# Fitting a nanobody to a DUF1905 domain

How can a binder cover a patch of exposed aromatic rings while accommodating the charges beside them? That is the problem posed by this site on a DUF1905 domain-containing protein from Actinomycetes. Its tryptophans and phenylalanines call for close nonpolar packing, while its arginines and glutamate need water or polar partners.

The target sequence is: MLIKFAAELWVWDARKSETWTFVTLPEDASEEIHELSEGLRRGFGSLRVRATIGTSKWTTSIFPGNGGKAYALPVKRAIRTAQSLDVGDVATVTVELIDI

The starting nanobody is: QVQLQESGGGLVQPGGSLRLSCAASGDTFGIIGVGWYRQSPGKQRELVATIGLLGATDHVYSVKGRFTISRENAKNAWYLQMNSLKPEDTGVYYCHAELLDGGSSWGQGTQVTVSS

Predicted structure:
């Protein structure tokens, strides 16, 4: 399953001394992923994905928010630097579920 | 190297309440989820409740409505609020952290005893 979307980078108000930057998948895509992945989720509901932004490709996990209606993809600093992205910018993102 | 330390266990009467805490220290970046497990005498360690990176929770049926897992991001701490305690809730309670890189860490456990 492959999803292409545009999303704004936002900052997780993270645990002490920890900051995560995310993009949120569209609600309709998030609901479809949640239904199709029932029984396959790991990391307390996470799913393995291959992500692409511009020329950057990497493997990571997406995490369920809002009861599975708002999966979030972490965008680590190396990717943000390579693609010249800051918090509040809109990125075009492709997400491919690895085990579905 | 993530270290987990549980606290808040003790002796309580049936119907009582306890709040367990799990504090993480060390390399806590990359914790993607925390679960509370319990082990009763003579039984295998069993899952009680989980909370994911973004706050999605799940509770096993036997504790649903009585126990609530939560977290305090600013303190790198997770909690299990246990209400309406029953003798069958007696056991050692462990917190368990899963990491983005595939590793995990366990706390040392805290004893909960529910007895009249």

All structures and binding effects here are computed by a model, not measured. Numbering is sequential along each chain and follows no antibody scheme.

At the start, the binder's CDR2 loop sets Leu53 and Leu54 against target Trp12, Phe22 and Phe63. CDR1 hydrogen-bonds through its backbone to target Arg15 and Glu18, and CDR3's Glu98 pairs with target Arg42. Every mutation is in the binder, and each variant is built on and compared with the current lead, initially this design.

## Gly33 to Tyr, Glu98 to Lys, Gly102 to Gln

What happens when a CDR1 ring accompanies two CDR3 changes? The variant underperforms in silico, and the model cannot place it reliably. Lysine puts a positive charge where Glu98 paired with target Arg42, and tyrosine adds bulk where Gly33 grazed target Phe44. Either could be responsible, and Gly102, which had no steady partner, changes too.

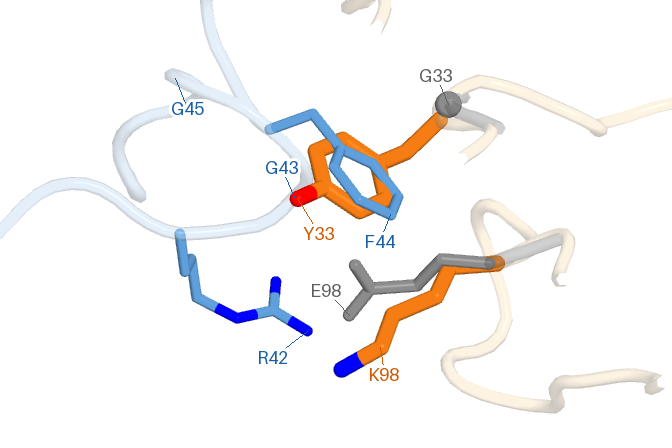
Gly33 to Tyr and Glu98 to Lys are laid onto the earlier pose near target Arg42 and Phe44, with old side chains gray, new ones orange and target residues blue. These views use one predicted model apiece and draw its polar contacts as dashes; the discussion ignores those that don't recur across predictions.

## Leu99 to Phe

Does an aromatic ring at this CDR3 position matter? Predicted binding is essentially unchanged. Neither side chain keeps contact with the target, and the starting design remains the current lead.

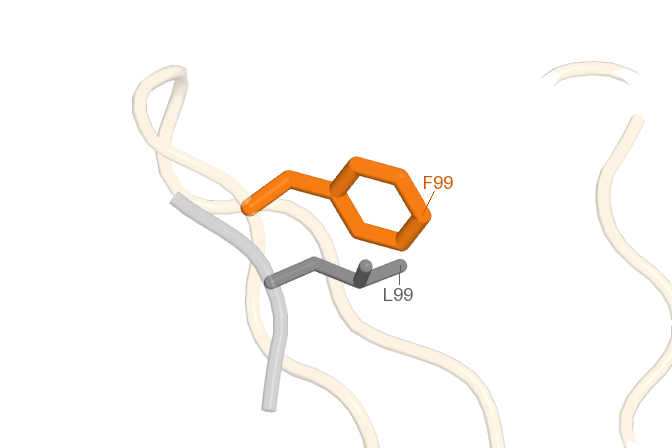
Leu99 to Phe is shown, with no target residue close enough to draw.

## Gly35 to Tyr, Asp101 to Ser, Gly102 to Glu

What follows from adding a ring to CDR1 and moving an acid along CDR3? The calculation favors this variant, which becomes the current lead. Tyr35 packs against target Phe44, which glycine only brushed, and Glu102 forms a new salt bridge with target Arg48. Position 101 stays unengaged, and binder Gly30 loses its hydrogen bond to target Glu18. Both the ring and the charge pair plausibly help, but their shares cannot be separated.

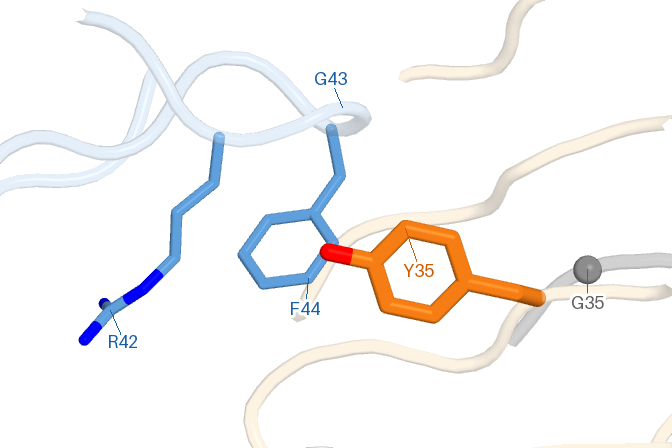
Gly35 to Tyr is shown near target Arg42, Gly43 and Phe44.

## Gly33 to Ala

Is there room for a methyl group here in CDR1? Alanine is predicted to diminish binding, and no dependable pose emerges. Since the variant with tyrosine here also lost ground, this spot beside target Phe44 may need glycine's small size or backbone freedom.

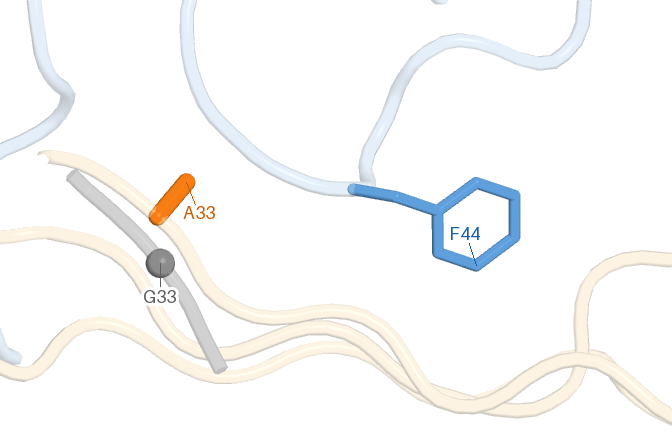
Gly33 to Ala is shown beside target Phe44.

## Phe29 to Val, Gly52 to Trp

How does the binder fare with a ring removed from CDR1 and another added to CDR2? It outperforms the current lead in silico by a wide margin and replaces it. Gly52 hardly reached target Phe44, whereas the broad indole of Trp52 spans target Phe44, Gly45, Ser46, Phe63 and Pro64. Val29 still rests on target Glu18 but gives up Phe29's backbone hydrogen bond there and its contact with target Trp20.

Elsewhere, binder Ile32 picks up target Trp20, Glu98 hydrogen-bonds to target Ser46, and Tyr35 leaves target Phe44. The newly covered surface suggests tryptophan drives the gain, though it is not tested alone.

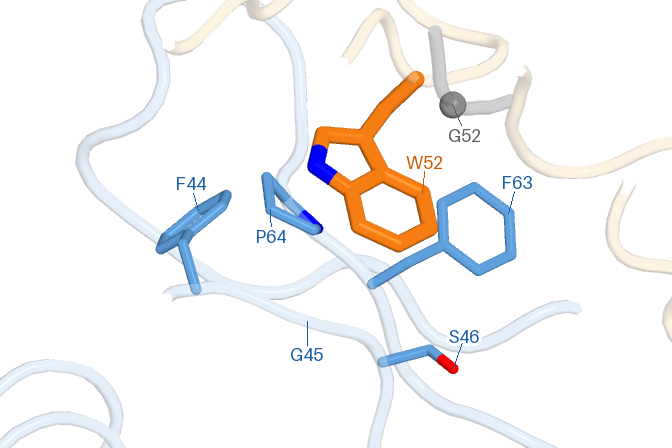
Gly52 to Trp is shown with target Phe44, Gly45, Ser46, Phe63 and Pro64.

## Leu54 to Tyr

Can this CDR2 position take an aromatic side chain? The calculation strongly disfavors it and settles on no trustworthy pose. Leu54 nestles among target Trp10, Trp12, Phe22, Phe63 and Gly65, a hollow that may fit a branched aliphatic group better than a long, flat phenol.

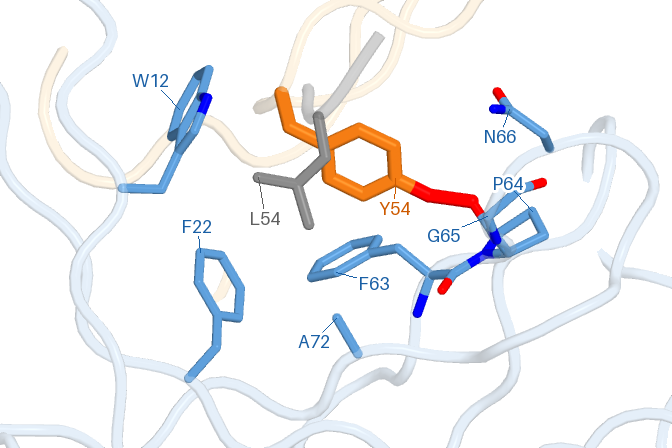
Leu54 to Tyr is shown near target Trp12, Phe22 and Phe63.

## Trp52 to Tyr, Leu54 to Val, Glu102 to Asp

What if these side chains shrink while keeping their chemical class? The variant badly underperforms in silico, and its placement is uncertain. Tyrosine offers less surface to the target's Phe44 loop, valine less depth in the aromatic hollow, and aspartate less reach toward target Arg48. Any of these could contribute.

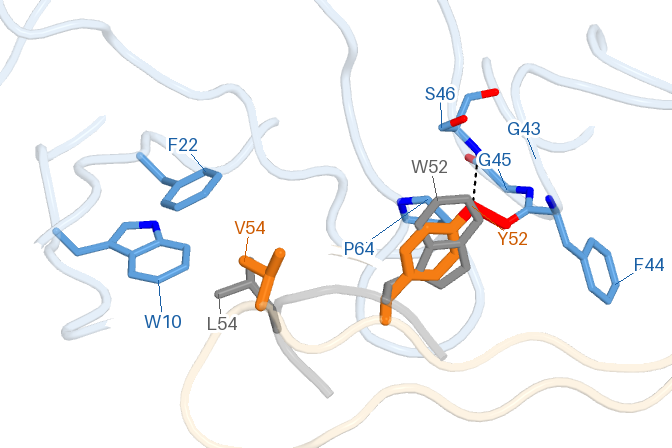
Trp52 to Tyr and Leu54 to Val are shown near target Trp10, Phe22, Phe44 and Pro64.

## Ile32 to Val, Asp58 to Asn

What comes of trimming CDR1 and neutralizing a CDR2 acid? Together they are predicted to diminish binding sharply. Val32 retains isoleucine's partners, target Trp20 and Phe63, while Asn58 loses a faint touch on target Phe44. However, binder Trp52 and Leu53 both lose target Phe63, and Trp52 also loses target Ser46. Small changes may therefore loosen neighboring packing.

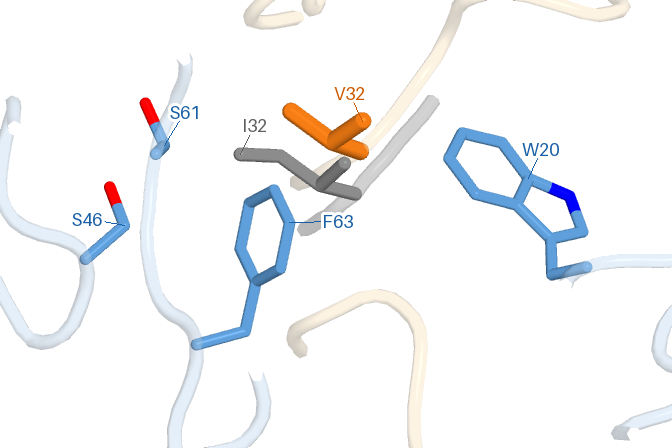
Ile32 to Val is shown with target Trp20, Ser46, Ser61 and Phe63.

## Leu54 to Gly

How much does this CDR2 side chain contribute? Its removal is heavily disfavored by the calculation, leaving no convincing pose. Glycine cannot fill the space between target Trp10, Trp12, Phe22 and Phe63, so leucine probably serves as an anchor.

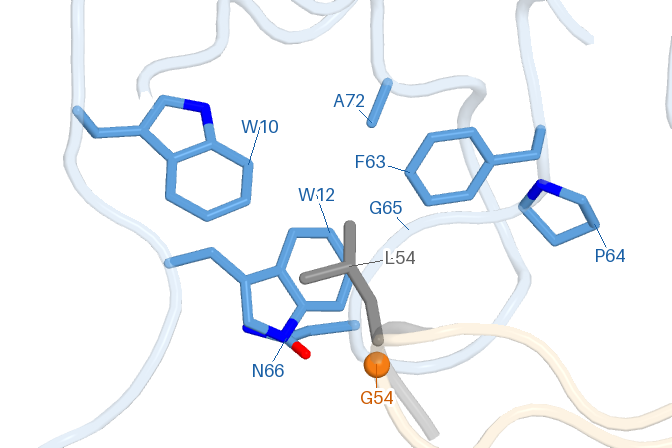
Leu54 to Gly is shown near target Trp10, Trp12 and Phe63.

## Thr28 to Pro, Ile32 to Leu, Leu53 to Ile

How do a CDR1 proline and two isomer swaps fare? They fall far short of the current lead in silico. Ile53 keeps leucine's partners, but Leu32 loses target Trp20, and binder Leu100 loses its backbone hydrogen bond to target Arg48. Pro28, replacing an unengaged threonine, only skims target Arg15 and Glu18. Altered branching or a stiffer loop could be to blame.

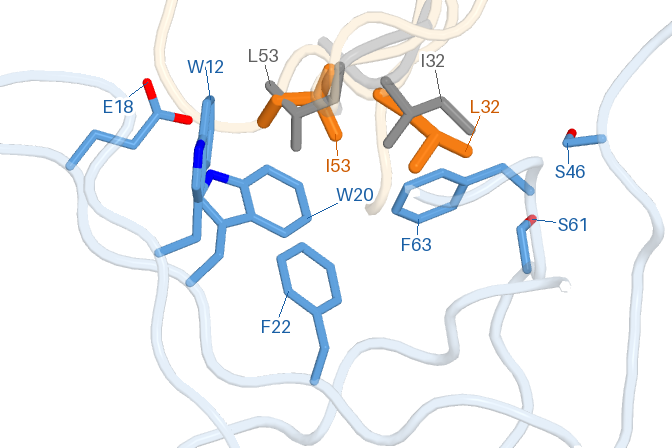
Leu53 to Ile and Ile32 to Leu are shown with target Trp12, Trp20, Phe22 and Phe63.

## Leu53 to Val, Glu102 to Asp

What does one carbon fewer at each position do? The pair is disfavored by the calculation. Val53 holds target Trp12 and Phe63 but no longer reaches Trp20. Asp102 still touches target Arg48 without forming the salt bridge. Both losses suggest that length matters, though neither is isolated.

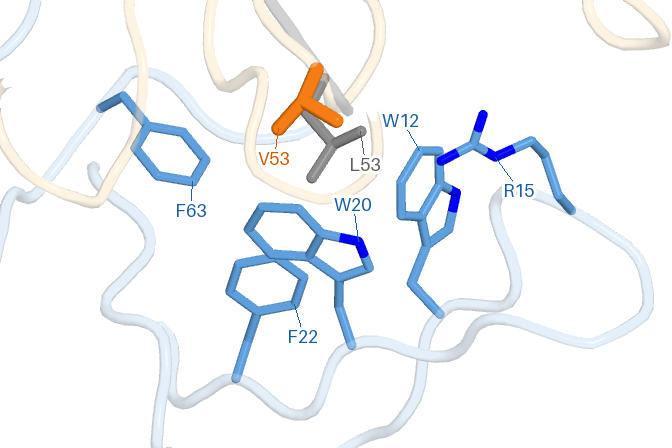
Leu53 to Val is shown with target Trp12, Trp20 and Phe63.

## Leu99 to Phe

How does this CDR3 mutation behave in the present background? It is now predicted to boost binding, and the variant becomes the current lead. Like leucine, Phe99 has no lasting target partner, so contacts do not explain the gain.

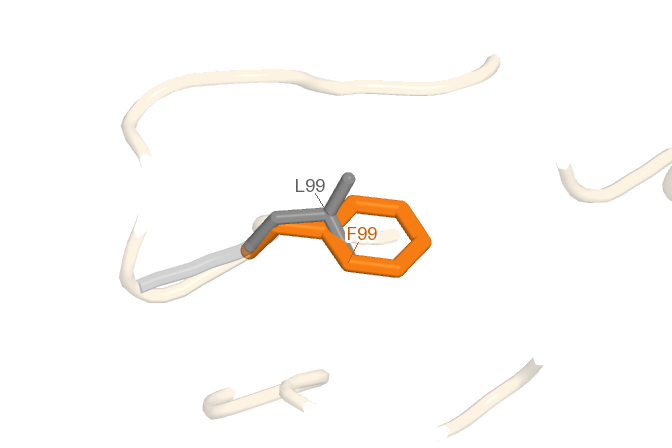
Leu99 to Phe is shown in this background, with no target residue near enough to draw.

## Ile31 to Leu, Ile32 to Ala, Ala56 to Gly

What happens when one isomer swap joins two truncations? The calculation strongly disfavors the variant, and the pose shifts. Leu31 meets target Trp12 and Ala14, whereas isoleucine grazed Trp20, and position 56 remains marginal. Ala32 loses target Trp20 and Phe63, and binder Trp52 also slips off Phe63, again suggesting that Ile32 supports the central packing.

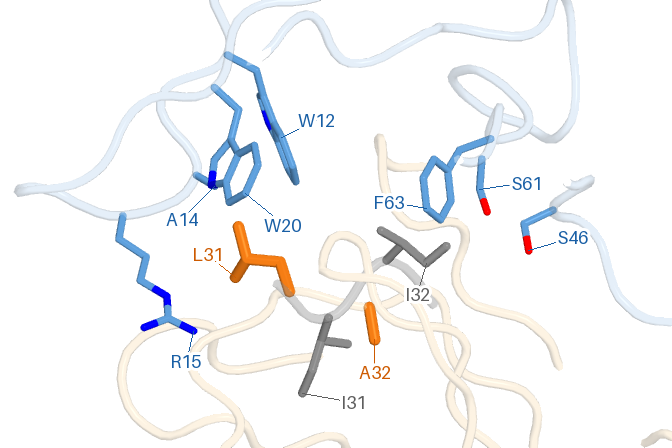
Ile32 to Ala and Ile31 to Leu are shown near target Trp12, Ala14, Trp20 and Phe63.

## Leu54 to Tyr

How does tyrosine fare now that the binder carries Phe99? It again underperforms severely in silico. This time a pose is available: Tyr54 keeps most of leucine's partners and hydrogen-bonds to the backbone of target Pro64 and Gly65, but loses target Trp10. The added polar bonds apparently do not make up for leucine's fit.

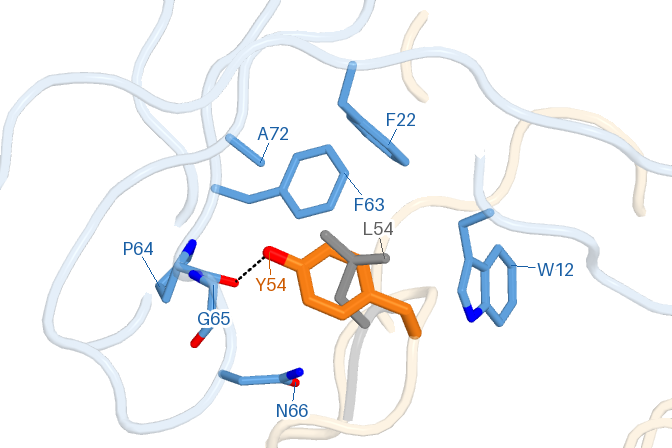
Leu54 to Tyr is shown with target Trp12, Phe22, Phe63, Pro64 and Gly65.

## Gly30 to Val, Thr50 to Tyr, Trp52 to Ile

What results from redistributing bulk across CDR1 and CDR2? These mutations are predicted to diminish binding greatly, and the binder changes pose. Ile52 keeps only target Pro64 from tryptophan's footprint. Val30 trades glycine's hydrogen bond to target Glu18 for packing on Trp12 and Ala14. Tyr50, replacing a barely engaged threonine, reaches target Pro64 and the Gly68 backbone, evidently without compensating.

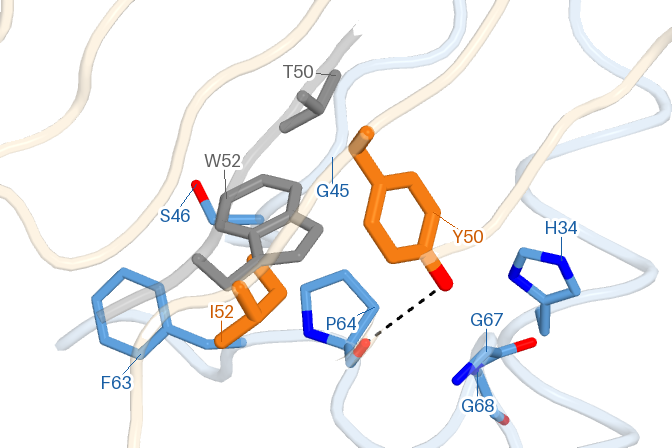
Trp52 to Ile and Thr50 to Tyr are shown near target Phe63, Pro64 and Gly68.

## Val29 to Tyr, Trp52 to Tyr

How do tyrosines perform at these CDR1 and CDR2 positions? The calculation disfavors them by a large margin and yields no reliable pose. Tyr29 restores bulk beside target Glu18, while Tyr52 may be too small to span target Phe44 and Phe63. Every variant replacing Trp52 loses heavily, although each carries other mutations.

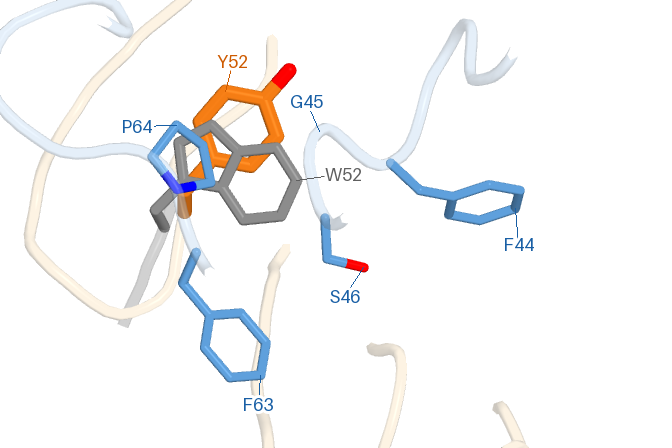
Trp52 to Tyr is shown near target Phe44, Gly45, Ser46, Phe63 and Pro64.

## What this target wants

The best design carries Phe29 to Val, Gly35 to Tyr, Gly52 to Trp, Leu99 to Phe, Asp101 to Ser and Gly102 to Glu. It far outperforms the start in silico, with a confidently predicted interface.

Its sequence is: QVQLQESGGGLVQPGGSLRLSCAASGDTVGIIGVYWYRQSPGKQRELVATIWLLGATDHVYSVKGRFTISRENAKNAWYLQMNSLKPEDTGVYYCHAEFLSEGSSWGQGTQVTVSS

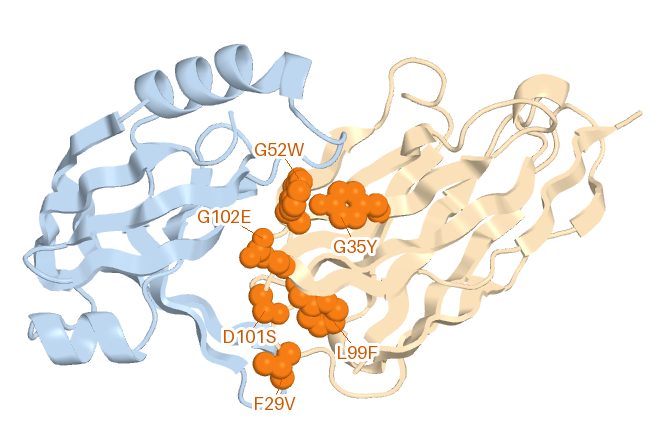
The final complex shows the target in pale blue, the binder in pale orange and side chains that differ from the start as orange spheres.

The predictions favor a closely fitted nonpolar center in the binder: Trp52 spanning the target's Phe44 loop and Phe63, Leu54 filling the aromatic hollow, and Leu53 and Ile32 covering target Trp20 and Phe63. Around it, they favor a glutamate at 102 long enough to pair with target Arg48, along with hydrogen bonds from Glu98 to target Ser46, Gly30 to target Glu18 and Leu100 to target Arg48. Phe99 helps only in the later background, for unclear reasons.

The clearest things to avoid are enlarging Gly33 and replacing Leu54 with tyrosine or glycine. Combined mutations also argue against shortening or reshaping positions 32, 52, 53 and 102. At this site, the calculation appears to reward exact shape over chemical resemblance.